# Tuning a minibinder against a Flavobacteriaceae hydrolase

The target is an alpha/beta fold hydrolase from Flavobacteriaceae, possibly one domain of a larger protein.

Target sequence: MNILYLHGLMSSHQTPKVSWLKDNGHHVYHPALNYKVEGSTIFSQLSSLLEKHDVALIIGSSMGGHLAYHLGNKFGIPTLLFNPSLAPNQVEKPEVDRITNTTILHTVVLGEKDDIVIPTQTIDYLNKANANYKHTFEENGHRTPIELLKKHFELIVS

Starting minibinder, 66 residues: WILELLKYFLENLIDDSDERLDIYIFLKENKKKIKSKEIKEIIKKIKEKMKEKGKLNYEFFDDFLN

Here is the predicted structure of the unmutated complex.
């Protein structure tokens, strides 16, 4: 499977999560994302990547989840989102094309104890956007353990 | 006490991405209190250490430097 992996604001594009996906036979595009310096162009650069490659799933965490959500809507690609930063909060988000898409499935994994990306605000955002989504609450805070990536990715591909 | 928090973070926690995010959000919420030269010097050291260690997005800390 061809996967686009989008890291969060302070995390790395080089992570055991990407290594695990590659070890399981997937091809993973995992660019380093400079949210501060390239915030106005990051979405168009990722759009160009999706025009060149047949990506079947976009995985995003936190701010990467913001990008993944809007890219999924734009390109009709299903997503796997961990604590996605969708609702307005204290951190400025990169510019995105805000395409309405009521058909593509967003799989949303929410940490019950996340005090940075508040789970109920994420659900309210998705409902207000009329998104096609399913969500699961997990016991984590803002950080998503690799075990949750493994669990929810395997549920998607099974 | 901000200065001591930032010194502790720089010395002990800077490699943890969640701690870097927490410090960034803390600074953003307390931006009006970031006036002292000593506090700004520690923030600059945090940025420089992140850059030295190859951590992404250290440029967000420029928001707190003049």

The site lies in the target's loops and comprises H7, L9 to H13, A32 to V37, Q90, V91, I116, H142 and R143. All structures and binding outcomes here are computed, not measured. Each mutant is made from the baseline, the best design so far. Residues belong to the binder unless marked as the target's.

## 1. F61L

F61, in helix 4, only grazes target M10. Predicted binding after F61L is sharply reduced, and the baseline stays. The mutant cannot be placed reliably on the target, a loss that so slight a contact does not explain.

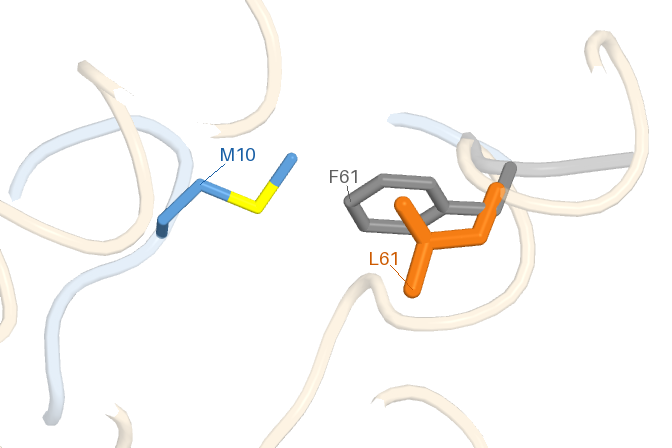
F61L beside target M10, with the old side chain gray, the new one orange and target residues blue. Each close-up shows one of several predicted models, with close polar atoms joined by dashes; the text follows the consensus of the predictions, so the two can differ.

## 2. R20Q+I25E+E59D

In helix 2, R20 hydrogen-bonds to the backbone of target M10, and I25 rests against target Q90, V91 and I116. E59, in helix 4, hydrogen-bonds to target N34. Changing all three severely impairs predicted binding. No dependable complex emerges; placing a charge in I25's largely nonpolar surroundings is one possible cause.

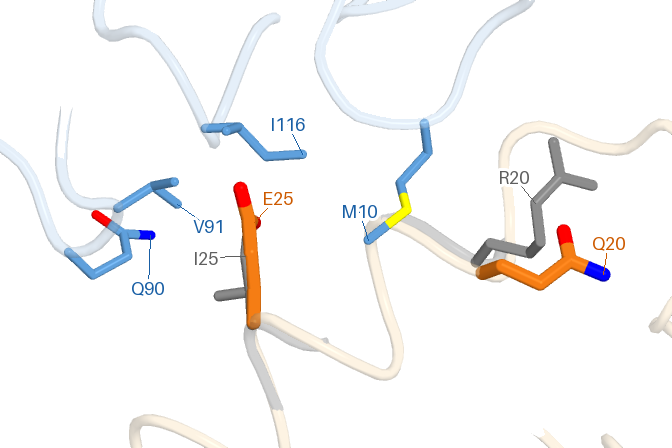
I25E and R20Q overlaid on the baseline pose, with target M10, Q90, V91 and I116.

## 3. K28Y

K28, in helix 2, lies against target Q90. Compared with the baseline, K28Y is predicted to bind worse. Y28 adds a hydrogen bond to the backbone of target Q90, but I25 loses target V91. The bulky ring may disturb nearby packing.

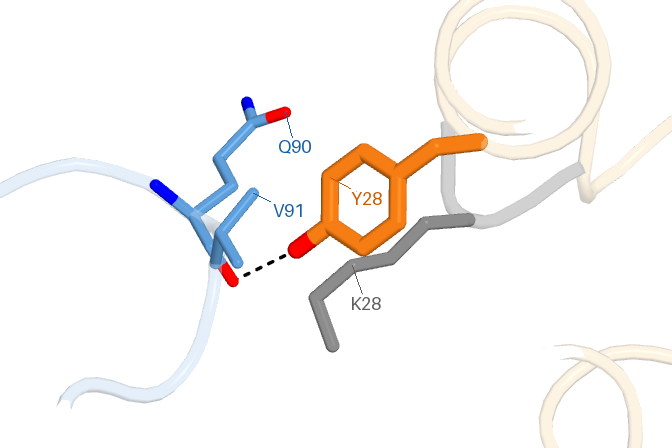
K28Y with target Q90 and V91.

## 4. R20P+L56F+F60Y

R20 engages target M10, loop residue L56 touches target H7 and A32, and F60 in helix 4 covers target L9, M10, Y35 and K36. Modelled binding after these substitutions falls steeply, with no clear docking position. Proline removes R20's hydrogen-bonding side chain and may distort helix 2, though either enlarged residue could also clash.

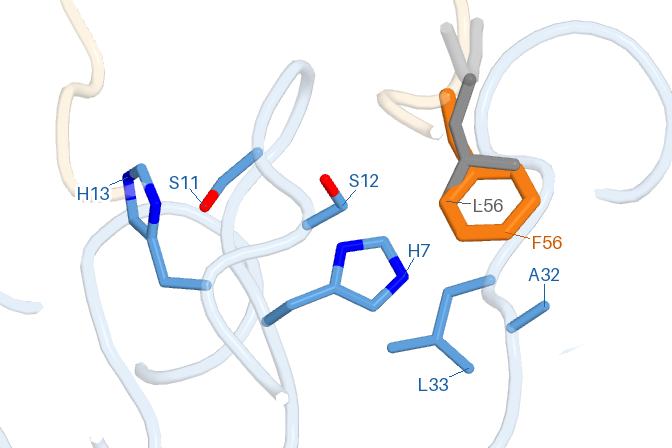
L56F among target H7, S11 to H13, A32 and L33.

## 5. R20W+L21F+I25P

Along helix 2, R20 and L21 share target M10, while L21 and I25 share target I116. Replacing them brings a large predicted impairment. The new contacts are uncertain; a proline within the helix and two bulky rings are all plausible causes.

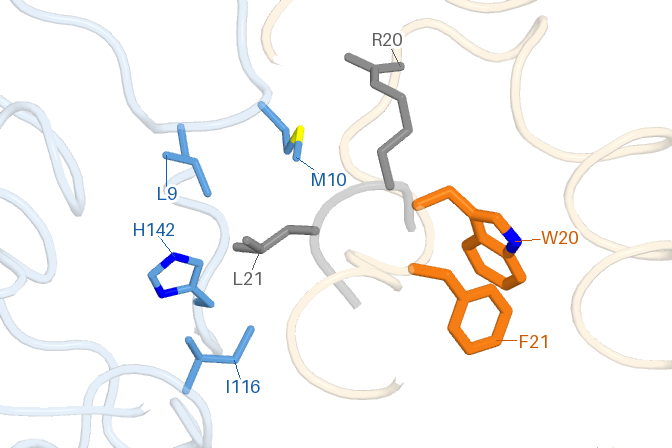
R20W and L21F overlaid on the baseline pose, with target L9, M10, I116 and H142.

## 6. L21Q+E29P+E59Q

L21 contacts target M10 and I116, E29 in helix 2 brushes target Q90, and E59 bonds to target N34. Against the baseline, computed binding is far worse, and the pose is unresolved. Making L21 polar may spoil hydrophobic packing, but its effect cannot be separated from the others.

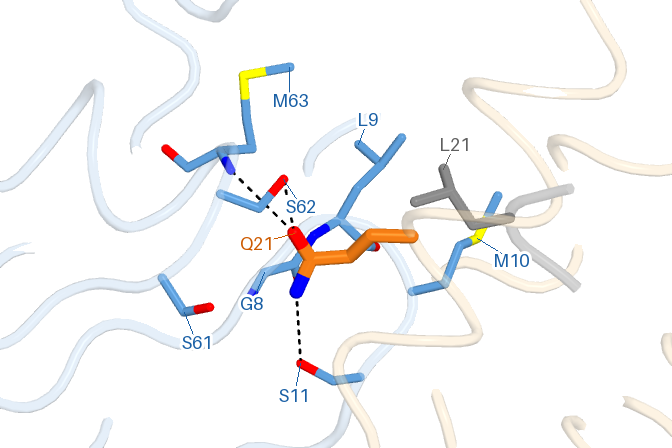
L21Q with target G8 to S11 and S61 to M63.

## 7. N57Y

Loop residue N57 hydrogen-bonds to the target backbone at L9, L33 and Y35. Predicted binding after N57Y is greatly reduced, with no trustworthy pose. Tyrosine probably cannot reproduce the bonds of a compact amide that both donates and accepts.

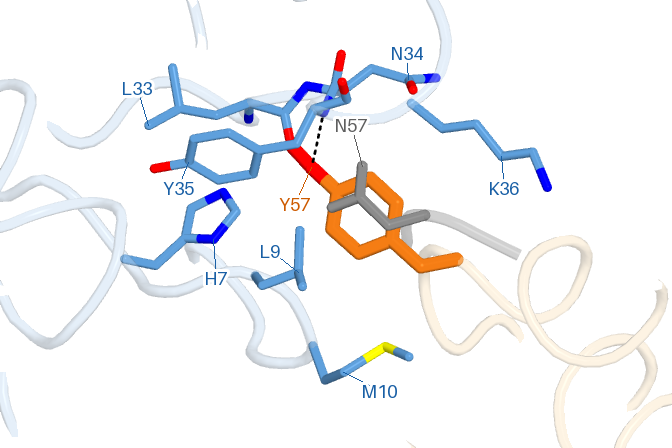
N57Y with target H7, L9, M10 and L33 to K36.

## 8. D18P

D18, in helix 2, forms a salt bridge with target R143. Changing it to proline strongly impairs modelled binding and leaves the placement uncertain. Lost charge pairing, a strained helix or both could be responsible.

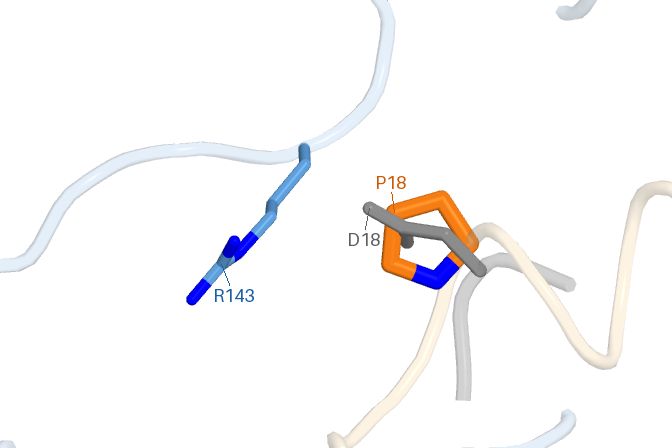
D18P beside target R143.

## 9. F60L

F60 sits against target L9, M10, Y35 and K36. Compared with the baseline, F60L is predicted to bind better, and it is carried forward. L60 gives up target Y35 but keeps the rest, while S17 and F61 now press against target M10. The smaller hydrophobic side chain may let the binder settle closer.

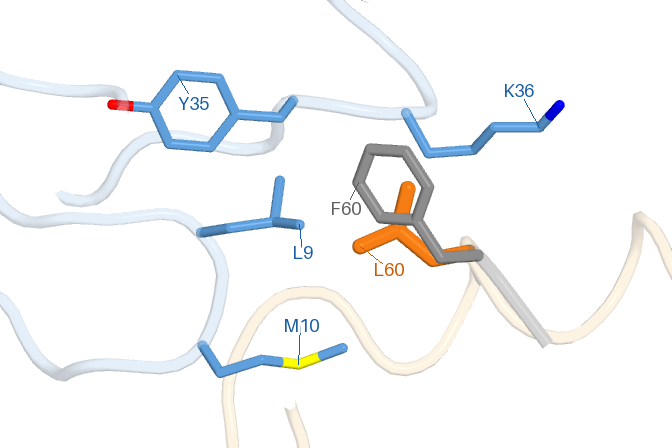
F60L with target L9, M10, Y35 and K36.

## 10. N57D

N57 still bonds to the backbone of target L9, L33 and Y35. Expected binding after N57D drops sharply, and no convincing complex forms. Aspartate has nearly the same shape but is charged and cannot donate hydrogen bonds, which suggests that the amide chemistry matters.

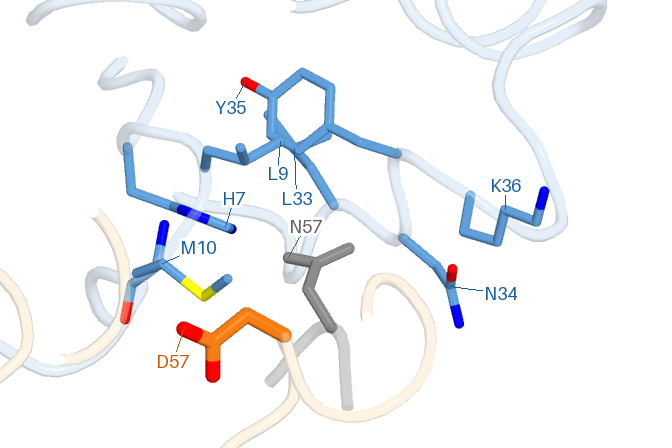
N57D overlaid on the baseline pose, with target H7, L9, M10 and L33 to K36.

## 11. E29A+L56T+L60I

In this baseline E29 hydrogen-bonds to target Q90, L56 meets target H7 and A32, and L60 meets target L9, M10 and K36. The substitutions bring a severe predicted impairment, without a settled pose. The lost bond may matter, as may a poor fit of beta-branched residues in either leucine site.

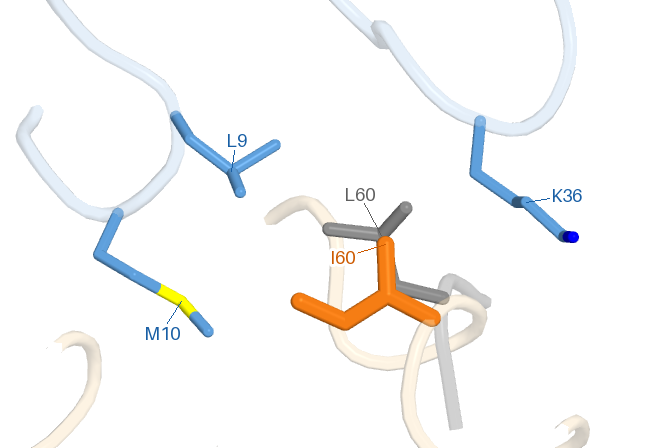
L60I with target L9, M10 and K36.

## 12. Y24I+L56N+L60F

Y24, in helix 2, spans target L9, M10 and V91, while L56 and L60 sit as just described. Against the baseline, modelled binding is far worse and the interface is undefined. L60F reverses an earlier gain, but the starting design tolerates F60, so losing Y24's ring or making L56 polar probably contributes.

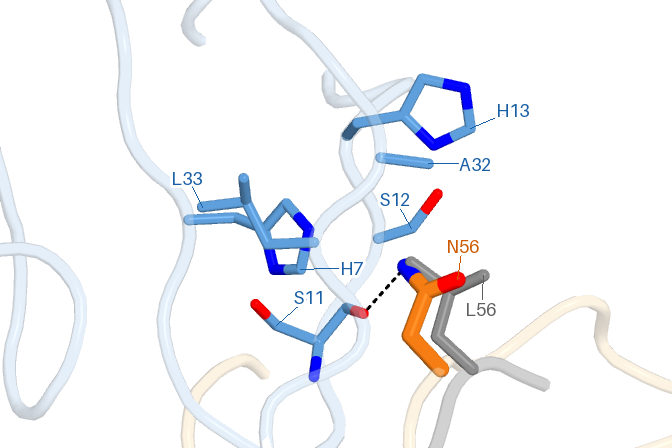
L56N among target H7, S11 to H13, A32 and L33.

## 13. E59L

E59 hydrogen-bonds to target N34 and lies along target K36 and V37. Predicted binding after E59L is much reduced. L59 retains only target K36. L56 trades target H7 for target L33 and N34, and Y24 loses target V91. The glutamate's hydrogen bond may therefore help align the wider interface.

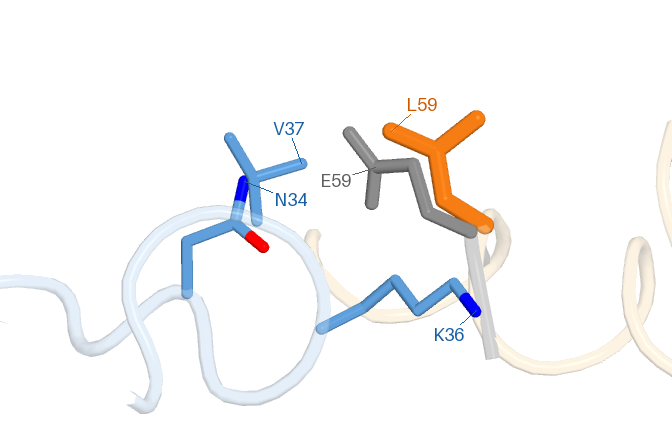
E59L with target N34, K36 and V37.

## 14. K28L

K28 now only skims target Q90. Changing it to leucine enhances predicted binding, and K28L joins F60L in the baseline. L28 nestles against target Q90 and V91. Leucine seems to reach the nonpolar valine in a way that neither lysine nor the larger tyrosine does.

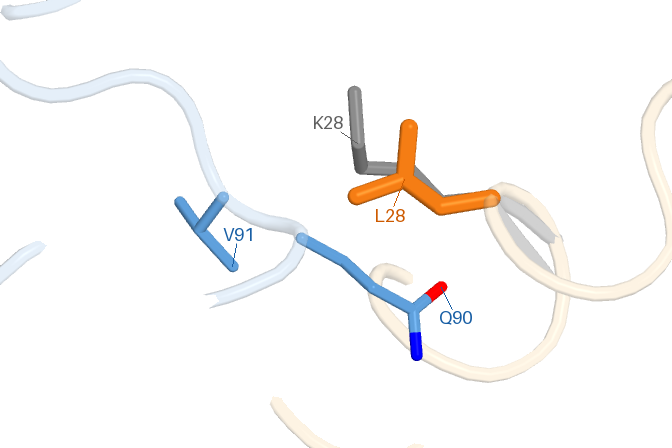
K28L with target Q90 and V91.

## 15. D18F+Y24I+E59S

D18 touches target R143, Y24 covers target L9, M10 and V91, and E59 bonds to target N34. Relative to the baseline, this mutant is predicted to bind far worse and has no reliable placement. Removing two acids near basic target residues could hurt, as could losing the ring; none is isolated here.

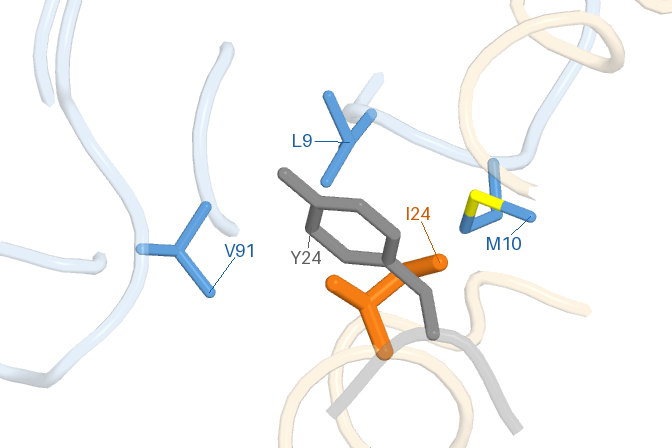
Y24I with target L9, M10 and V91.

## 16. N57Q

N57 bridges the backbone of target L9, L33 and Y35. Computed binding after N57Q is drastically reduced, and its contacts cannot be assigned. Glutamine keeps the amide but adds a methylene, so side-chain length appears to matter too.

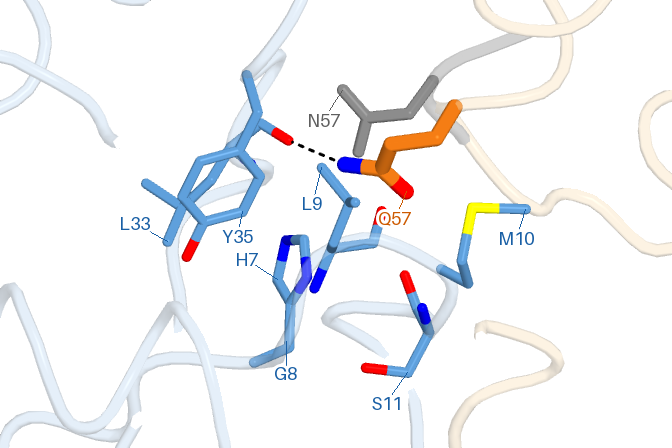
N57Q with target H7 to S11, L33 and Y35.

## 17. W1M+D22M+K55Y

Loop residues W1 and K55 make no lasting target contact, and D22 in helix 2 just reaches target I116. Replacing all three enhances predicted binding, and the set is kept. M22 packs against target I116, while M1 and Y55 remain without stable partners. Swapping a charge for a hydrophobic chain beside isoleucine plausibly helps, but no mutant tests D22M alone.

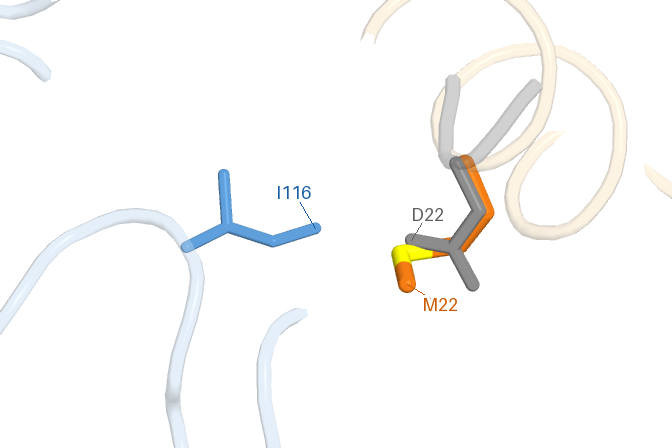
D22M beside target I116.

## The final design

The best design is W1M+D22M+K28L+K55Y+F60L. It is predicted to bind far better than the start, with a confidently modelled interface.

Final sequence: MILELLKYFLENLIDDSDERLMIYIFLLENKKKIKSKEIKEIIKKIKEKMKEKGYLNYELFDDFLN

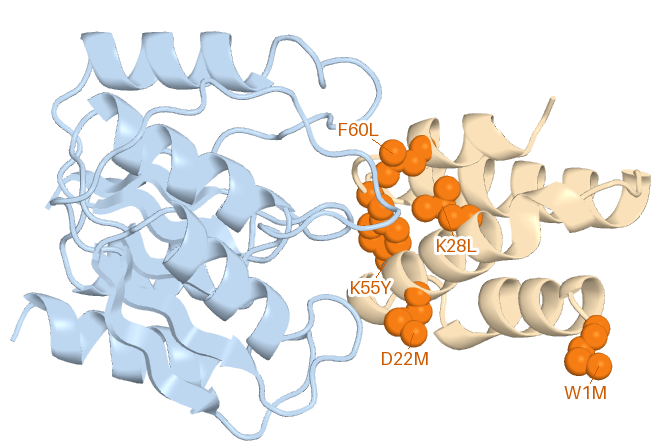
The final complex, with the target pale blue, the binder pale orange and side chains that differ from the start as orange spheres.

## What this target wants

The predictions favor hydrophobic cover for target L9 and M10, supplied by L21, Y24, L60 and F61. Leucine is preferred to phenylalanine at position 60, and the reverse holds at 61. M22 and I25 extend the cover to target I116, L28 to target V91, and L56 to target H7 and A32.

They also favor precise polar anchors: asparagine at 57 for the target backbone, glutamate at 59 for target N34, and aspartate at 18 for target R143. R20 bonds to the backbone of target M10, E29 to target Q90 and D63 to target K36, though none of these three is tested alone.

The predictions argue against replacing N57, even conservatively, and against leucine at 59 or tyrosine at 28. Proline in helix 2 is also best avoided, since every mutant carrying one is predicted to bind far worse.